# Side-chain changes in a minibinder against a Hyloidea CARD domain

A helical aspartate stood at the centre of the binding site, met by both interface helices of the starting binder. It belonged to the target, a CARD domain-containing protein from Hyloidea, whose sequence here may represent a single domain. The binder was a 75-residue miniprotein. All structures and binding changes below are a computational model's predictions, not experimental observations.

Target sequence: MLSSLYLSVSGCASQEPAKREDQGAAAGDEKHFVDKHRTDLIQRVTLVAPILDDLLQMRLLPCEAYDTVRSINTNQEKMRALYDHVKSWGNKDKDKFLQSLRRHNSPLIRDLEEAKA

Starting binder: NEYRRLYREVQRQYERISDVISFTFYRLFRQAQRNPGNPIIRYRLRRVRRLQRITDDFFQSILERIQRMIRAEEQ

Here is the predicted structure of the unmutated complex.
């Protein structure tokens, strides 16, 4: 079980190929939700540690990055450091980040979705 | 108002408990990397992630209820 989760190291195995997703449908030609709401998420997310745990287990965040982000003293700075990694992710990986955000910070995500709907 | 203060207090407790569980998870995760295939470490990892999920479900349900009370009072 864990050996199947054992990455060939850090997350290099989750390297995305040179895949470019078209900007999407006419209604969704904007940035991904997590990019669009970056400022709000950095300011308002309070439960960062469970998100980091999810991302580590999903192989989206290598252990070194996890340690660095977790050692930061404030939630806002943790989120900024996390976004240094998220900003280069493809949309499928950003969807997984959003799933983790929704699970651990549900009232905030609902509020942001309702304000833009 | 009283509900907003309650929300902050519950959120603070949630953060404290969640941080302890997360630290335990990461310590076990590192042990599993050093000892791949150890069934005791894998069992402990499953337990701590289950505890994390139970904790999240418990606190999120309470925070959702308090948030509804805040909205109702301010409407």
């Amino acid at each position: 079980m864990l050996s199947s989760l054992y990455l060939s190291v850090s997350g290099c195995a989750s390297q995305e190929p040179a895949k470019r997703e078209d900007q999407g449908a006419a209604a969704g030609d904007e940035k991904h939700f997590v990019d669009k709401h970056r400022t709000d998420l950095i300011q308002r997310v309070t439960l960062v540690a469970p998100i980091l745990d999810d991302l580590l287990q999903m192989r989206l965040l290598p252990c070194e990055a996890y340690d660095t982000v977790r050692s930061i003293n404030t939630n806002q700075e943790k989120m900024r450091a996390l976004y240094d990694h998220v900003k280069s992710w493809g949309n499928k990986d950003k969807d997984k980040f959003l799933q983790s955000l929704r699970r651990h910070n549900s009232p905030l995500i609902r509020d942001l979705e309702e304000a833009k709907a | 108002n009283e509900y907003r203060r309650l929300y902050r207090e519950v959120q603070r407790q949630y953060e404290r408990i969640s941080d302890v569980i997360s630290f335990t998870f990461y310590r076990l995760f590192r042990q599993a990397q050093r000892n791949p295939g150890n069934p005791i470490i894998r069992y402990r990892l499953r337990r701590v992630r289950r505890l994390q999920r139970i904790t999240d479900d418990f606190f999120q349900s309470i925070l959702e209820r308090i948030q509804r009370m805040i909205r109702a009072e301010e409407q």

The binder's first helix ran from the target's Thr46–Leu47 loop past that aspartate, Asp53, to Leu56, Tyr66, Asp67 and Arg70. Its second helix reached from around Asp53 to the target stretch between Arg103 and Glu114. Each trial altered the working design, the best binder up to that point, and was compared with it.

## 1. E64Y

Under E64Y, the predicted affinity barely moved. Glu64, on the binder's second helix, had hydrogen-bonded to target Ser106, rested on Pro107 and formed a salt bridge with Arg110. Tyrosine engaged only Arg110, through packing and a hydrogen bond. These contacts may have offset the lost ones, so a negative charge seemed dispensable here. The change was not kept.

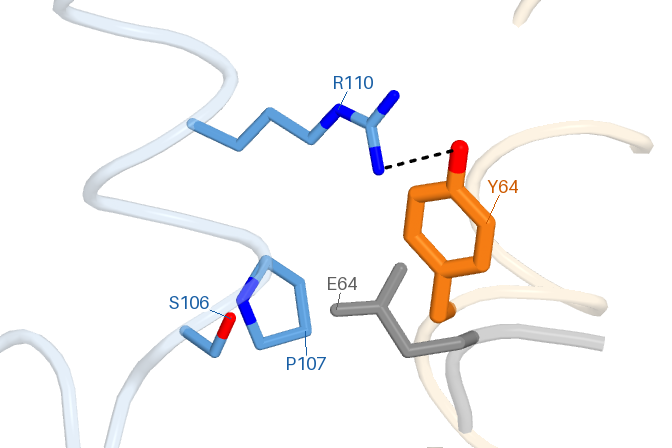
E64Y beside target Ser106, Pro107 and Arg110, with the old side chain in gray, the new one in orange and target residues in blue. Only one of the repeated predictions is pictured each time, with dashes for its possible hydrogen bonds; the text counts only contacts that most of the models share.

## 2. Q60Y

There was reason to expect that Q60Y made binding weaker. Gln60, a turn earlier on the same helix, had hydrogen-bonded to the backbone of target His104 and Ser106. Tyrosine only leaned on Pro107, and the bonds from binder Glu15 to target Thr46 and from binder Glu64 to target Ser106 also disappeared. A bulky ring was probably a poor substitute for an amide that could pair with backbone groups. Gln60 stayed.

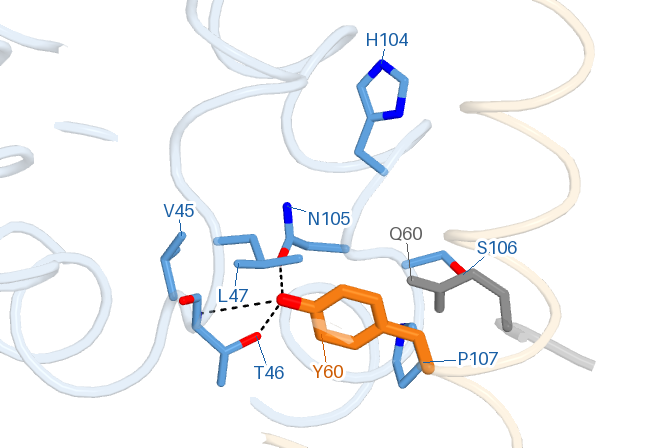
Q60Y with target His104, Asn105, Ser106 and Pro107.

## 3. F29L

As a result of F29L, computed affinity was lost. Both side chains, on the binder's first helix, lay against target Leu56, but in the variant binder Tyr26 no longer did. New backbone hydrogen bonds to target Arg70 and Arg103 came with the loss of another to Arg70. The smaller leucine may have covered this hydrophobic patch less fully, and Phe29 was retained.

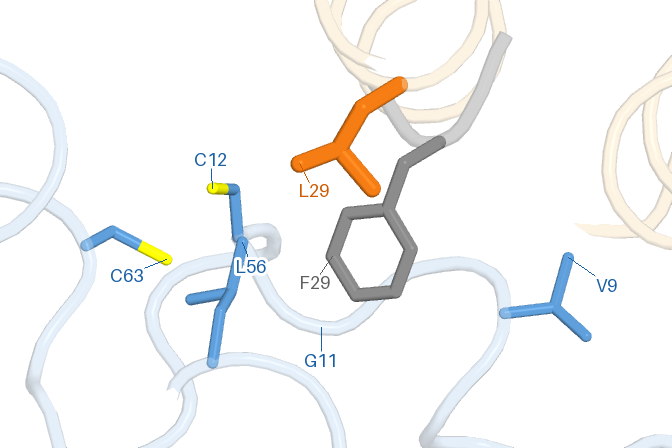
F29L with target Val9, Cys12, Leu56 and Cys63.

## 4. F25K

The modelled effect of F25K on binding was strongly unfavorable. Phe25, on the binder's first helix, had lain across target Asp53 and Leu56. The variant could not be placed reliably on the target, so its contacts were unknown. Although lysine might seem a natural partner for Asp53, the result suggested that a broad nonpolar face mattered more here than an opposite charge. The change was discarded.

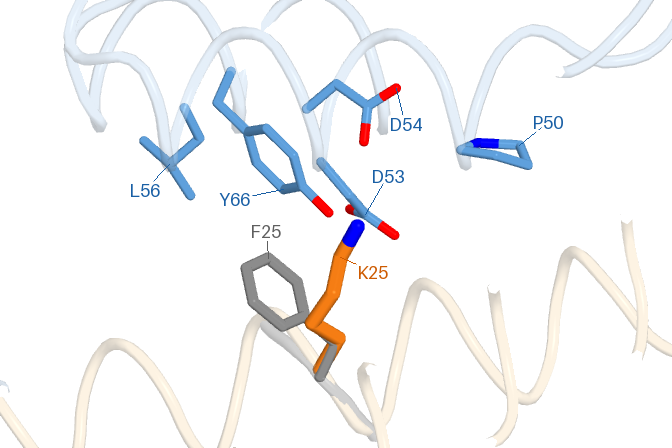
F25K laid onto the earlier design's pose, with target Pro50, Asp53, Asp54, Leu56 and Tyr66.

## 5. R42Q

Under R42Q, the expected affinity stayed about level. Arg42, on the binder's second helix, had no lasting contact with the target. Glutamine touched target Leu5, and binder Leu45 met target Leu7. These additions near the target's N-terminus apparently counted for little, and the working design stayed as it was.

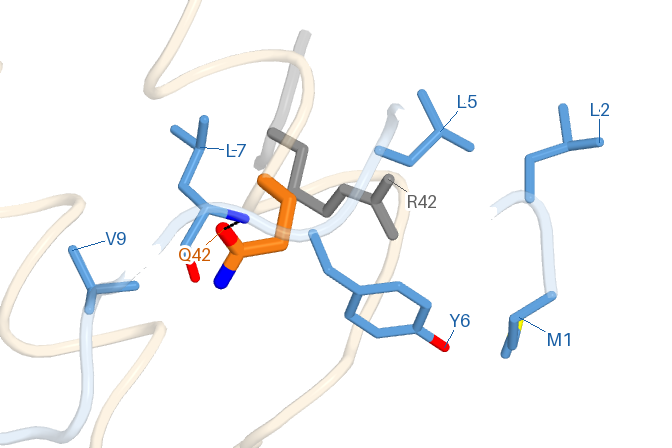
R42Q with target Leu2, Leu5, Tyr6 and Leu7.

## 6. Y26F/R42Q

Y26F/R42Q was expected to make binding neither stronger nor weaker. On the binder's first helix, removing the hydroxyl of Tyr26 ended its hydrogen bond to target Asp67, while the ring stayed against Leu56 and Tyr66. Binder Ser22 gained a hydrogen bond to target Tyr66, and Gln42 this time found no steady partner. Since R42Q alone had been neutral, the hydroxyl appeared to contribute little. Neither change was kept.

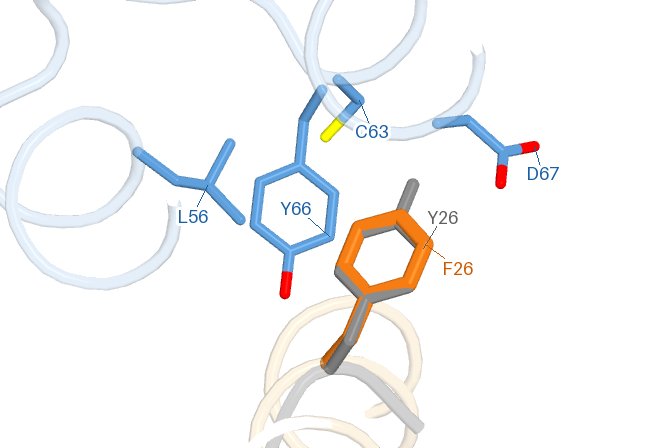
Y26F with target Leu56, Cys63, Tyr66 and Asp67.

## 7. E64L

As a result of E64L, predicted affinity was gained. Leucine gave up the glutamate's polar bonds to target Ser106 and Arg110 and packed against Ser106 and Pro107. Binder Tyr7, Ser18 and Ser22 gained packing on target Pro107, Leu47 and Pro50, respectively, while binder Gln11 and Asp19 lost their bonds to target Thr46 and Arg70. A compact hydrocarbon plausibly suited the proline ring better than a carboxylate did, whereas the earlier tyrosine had not packed on that ring. E64L entered the working design.

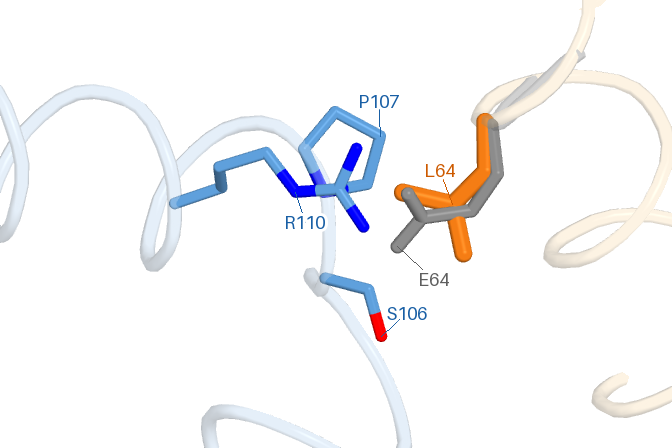
E64L with target Ser106, Pro107 and Arg110, the old binder laid onto the new pose.

## 8. S22Q/R46W

The computed effect of S22Q/R46W was markedly unfavorable. Ser22, on the binder's first helix, had sat against target Pro50 and hydrogen-bonded to Asp53 and Arg70. The binder now adopted a different pose, with glutamine bonded to target Asp53 and the Ala49 backbone and packed on Ala49 and Arg70. On the second helix, tryptophan lost the contact of Arg46 with target Leu2. Glutamine may have been too long for its place, but the two effects could not be separated. Both changes were dropped.

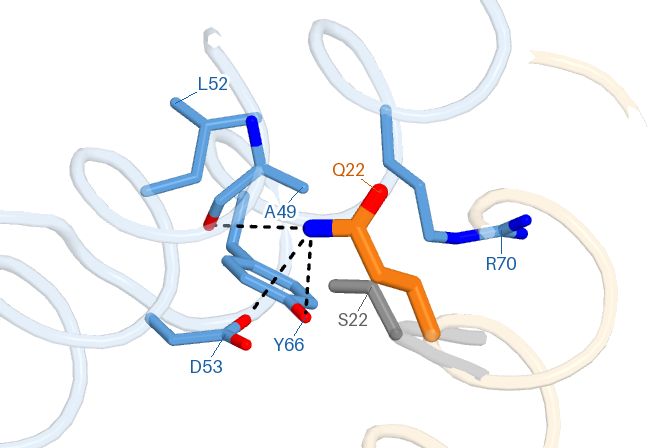
S22Q with target Ala49, Asp53, Tyr66 and Arg70, the old binder laid onto the new pose.

## 9. F25M/R71A

Under F25M/R71A, the modelled affinity fell sharply. Binder Phe25 had packed on target Asp53, Leu56 and Tyr66, and Arg71, late in the second helix, had formed salt bridges with target Asp111 and Glu114. The pose changed, and neither replacement held a steady contact. The outcome echoed F25K and fitted a need for the aromatic ring, although the lost charge pairs could also have been responsible. The pair was rejected.

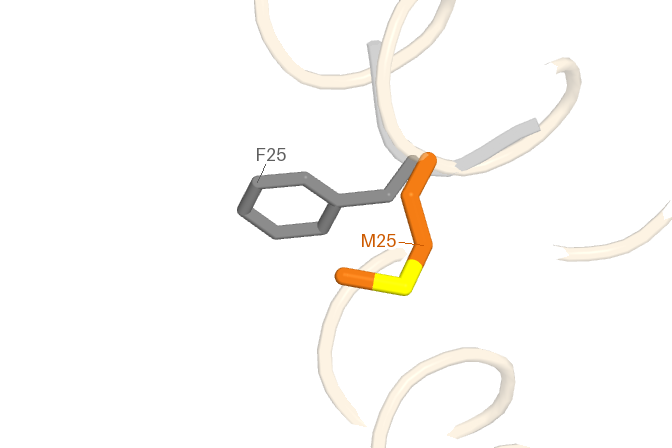
F25M with the old binder laid onto the new pose, where no target residue is near enough to be drawn.

## 10. Y26A

The model gave reason to expect that Y26A left binding about the same. Alanine lost the hydrogen bond to target Asp67 but still touched Tyr66 and Arg70. Binder Ser18, Ser22 and Gln33 lost packing on target Leu47, Pro50 and Cys12, respectively. Together with trial 6, this implied that neither the hydroxyl nor the ring of binder Tyr26 was essential, despite its well-connected appearance. The change was not carried forward.

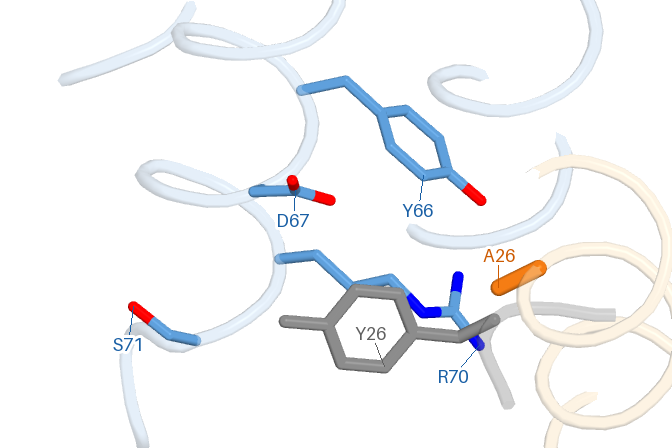
Y26A with target Tyr66, Asp67, Arg70 and Ser71.

## 11. E15L/R42D

E15L/R42D resulted in a predicted loss of affinity. On the binder's first helix, leucine packed on target Thr46 and Leu47 but could not keep the hydrogen bond from Glu15 to Thr46. Asp42 lost the contact that Arg42 had by then made with target Tyr6. Binder Asp19 regained its salt bridge to target Arg70, while binder Ser22 and Tyr26 each lost a contact with that residue. Either change could have caused the decline, and neither was kept.

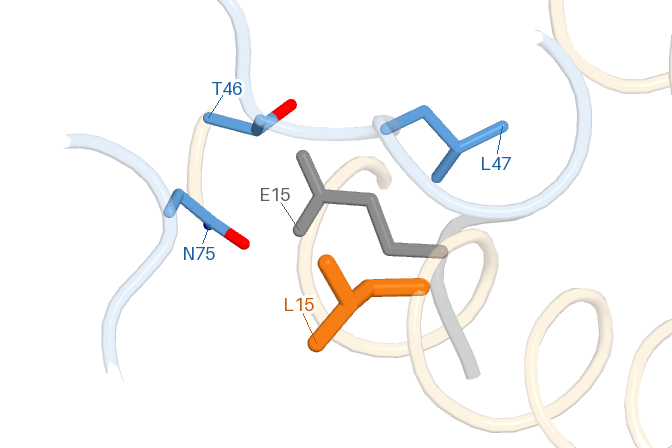
E15L with target Thr46, Leu47 and Asn75.

## 12. E15H

The computed effect of E15H on binding was essentially null. Like leucine, histidine at binder position 15 packed on target Thr46 and Leu47 without the hydrogen bond. Loss of that bond alone therefore seemed unlikely to explain trial 11, where leucine's wholly nonpolar character or the added aspartate may have mattered. Glu15 remained.

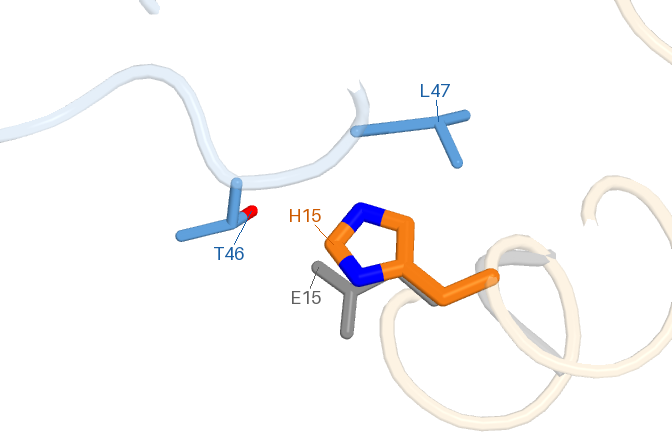
E15H with target Thr46 and Leu47.

## 13. D56R

Under D56R, the predicted affinity moved upward. Asp56, on the binder's second helix, had formed a salt bridge with target Arg103 and a hydrogen bond with His104. Arginine gave up both and packed against Arg103 despite their like charges. Arginines can stack, but the local contacts did not readily explain the gain.

Changes along the first helix may have contributed. Binder Gln11 regained its bond to target Thr46, Asp19 its salt bridge to target Arg70, and Tyr26 its packing on target Leu56, although binder Ser18 and Ser22 lost some contacts. D56R joined E64L in the working design.

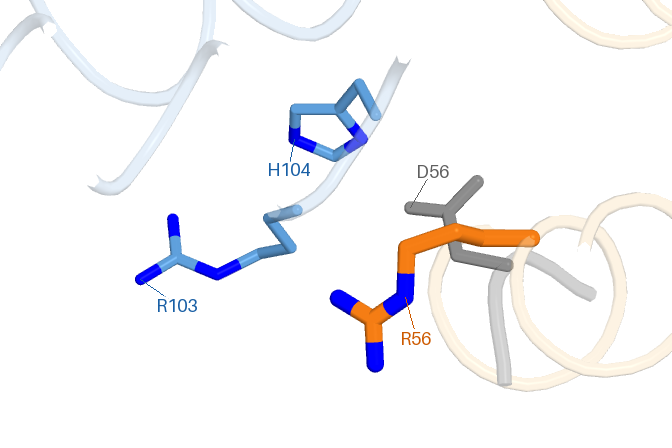
D56R with target Arg103 and His104.

## 14. Q11M

Q11M was expected to make binding weaker. Gln11, on the binder's first helix, had both packed on and hydrogen-bonded to target Thr46. Methionine kept the packing and extended it to Leu47, and binder Phe23 met target Arg70, but the hydrogen bond was gone. The threonine probably favored a polar neighbour, although trial 7 had shown that other gains could outweigh this bond. Gln11 was retained.

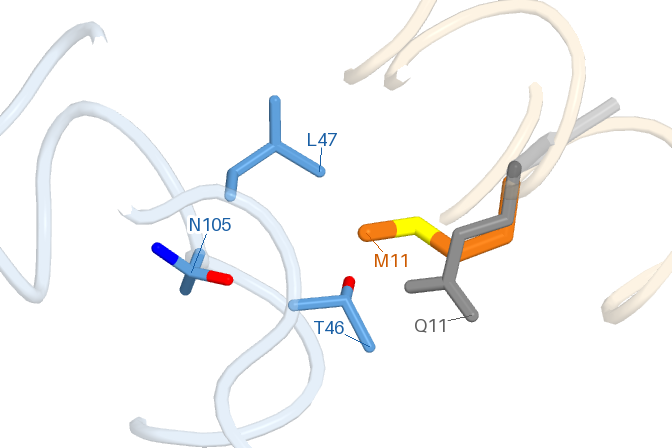
Q11M with target Thr46, Leu47 and Asn105.

## 15. D19E

With D19E, modelled affinity was lost. Glutamate, on the binder's first helix, preserved the salt bridge to target Arg70, and binder Arg56 gained packing on target His104. The contacts thus offered no explanation, though a longer, more flexible side chain may have cost more to hold in place. Asp19 stayed.

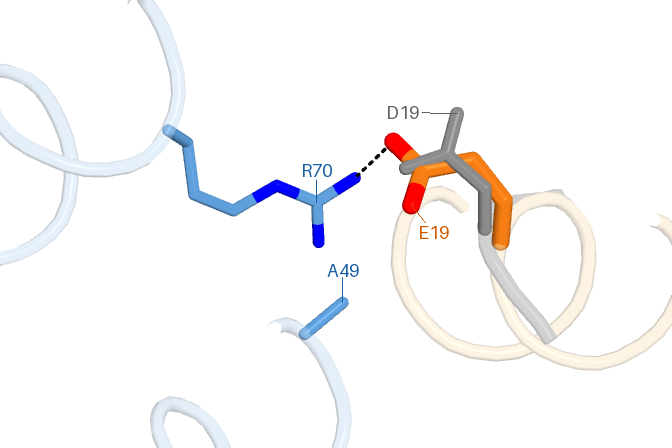
D19E with target Ala49 and Arg70.

## 16. Y14F/Q60N

The predicted effect of Y14F/Q60N was favorable. On the binder's first helix, Phe14 packed on target Leu47 as tyrosine had, and nearby Ser18 gained contact with target Pro50. On the second, Asn60 hydrogen-bonded to target Ser106 and the Arg103 backbone, where glutamine had reached the backbone of His104 and Ser106. A less polar ring may have suited the leucine, and the shorter amide kept the kind of bonding that Q60Y had removed. Neither change was tested alone, and both were carried forward.

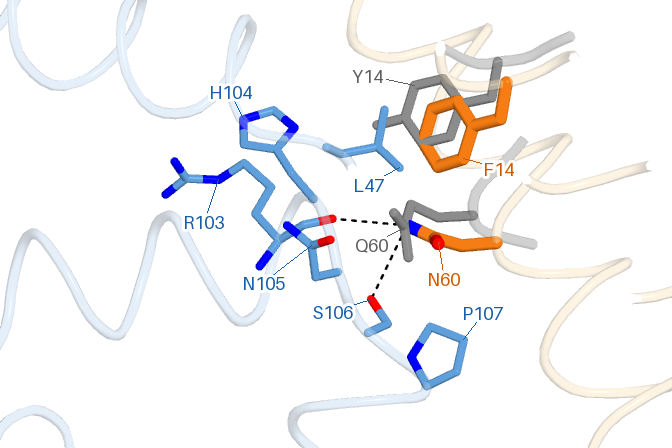
Y14F/Q60N with target Leu47, Arg103, His104, Ser106 and Pro107.

## The final design and what the target favored

The best design overall carried Y14F/D56R/Q60N/E64L. It was predicted to bind far better than the starting binder, with a confidently modelled interface.

Final binder: NEYRRLYREVQRQFERISDVISFTFYRLFRQAQRNPGNPIIRYRLRRVRRLQRITRDFFNSILLRIQRMIRAEEQ

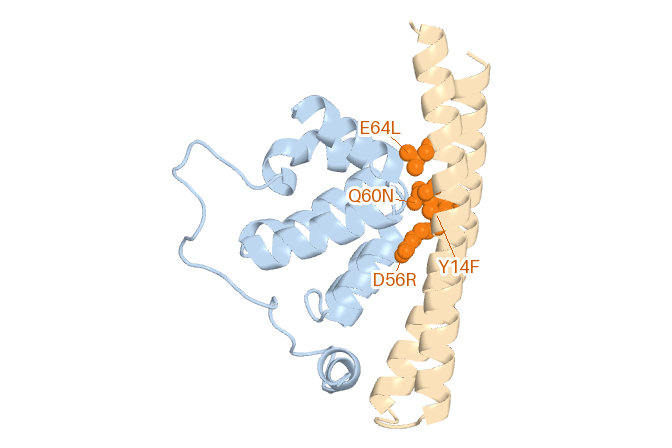
The final complex, with the target in pale blue, the binder in pale orange and the side chains that differ from the start as orange spheres.

On the binder's first helix, the predictions favored phenylalanine at positions 25 and 29, over the target surface around Asp53 and Leu56. They also favored a polar Gln11 beside target Thr46 and the short Asp19 opposite target Arg70. Phe14 against target Leu47 and a small Ser22 near target Asp53 were supported only by paired changes. Binder position 26 tolerated phenylalanine or alanine, position 15 histidine and position 42 glutamine, all without predicted gain.

On the second helix, the predictions favored leucine at 64 against target Pro107, an amide at 60 for bonding around target Arg103 to Ser106, and arginine at 56. Binder Arg71 paired with target Asp111 and Glu114, but its contribution was never isolated. Binder Arg49 and Gln52 flanked target Asp53 and were not varied.

The predictions argued against lysine at binder position 25, leucine at 29, tyrosine at 60, methionine at 11 and glutamate at 19, and against the pairs that altered the pose, S22Q/R46W and F25M/R71A. Charge pairing alone was a poor guide, since both single changes that raised predicted affinity removed a salt bridge at the position they altered.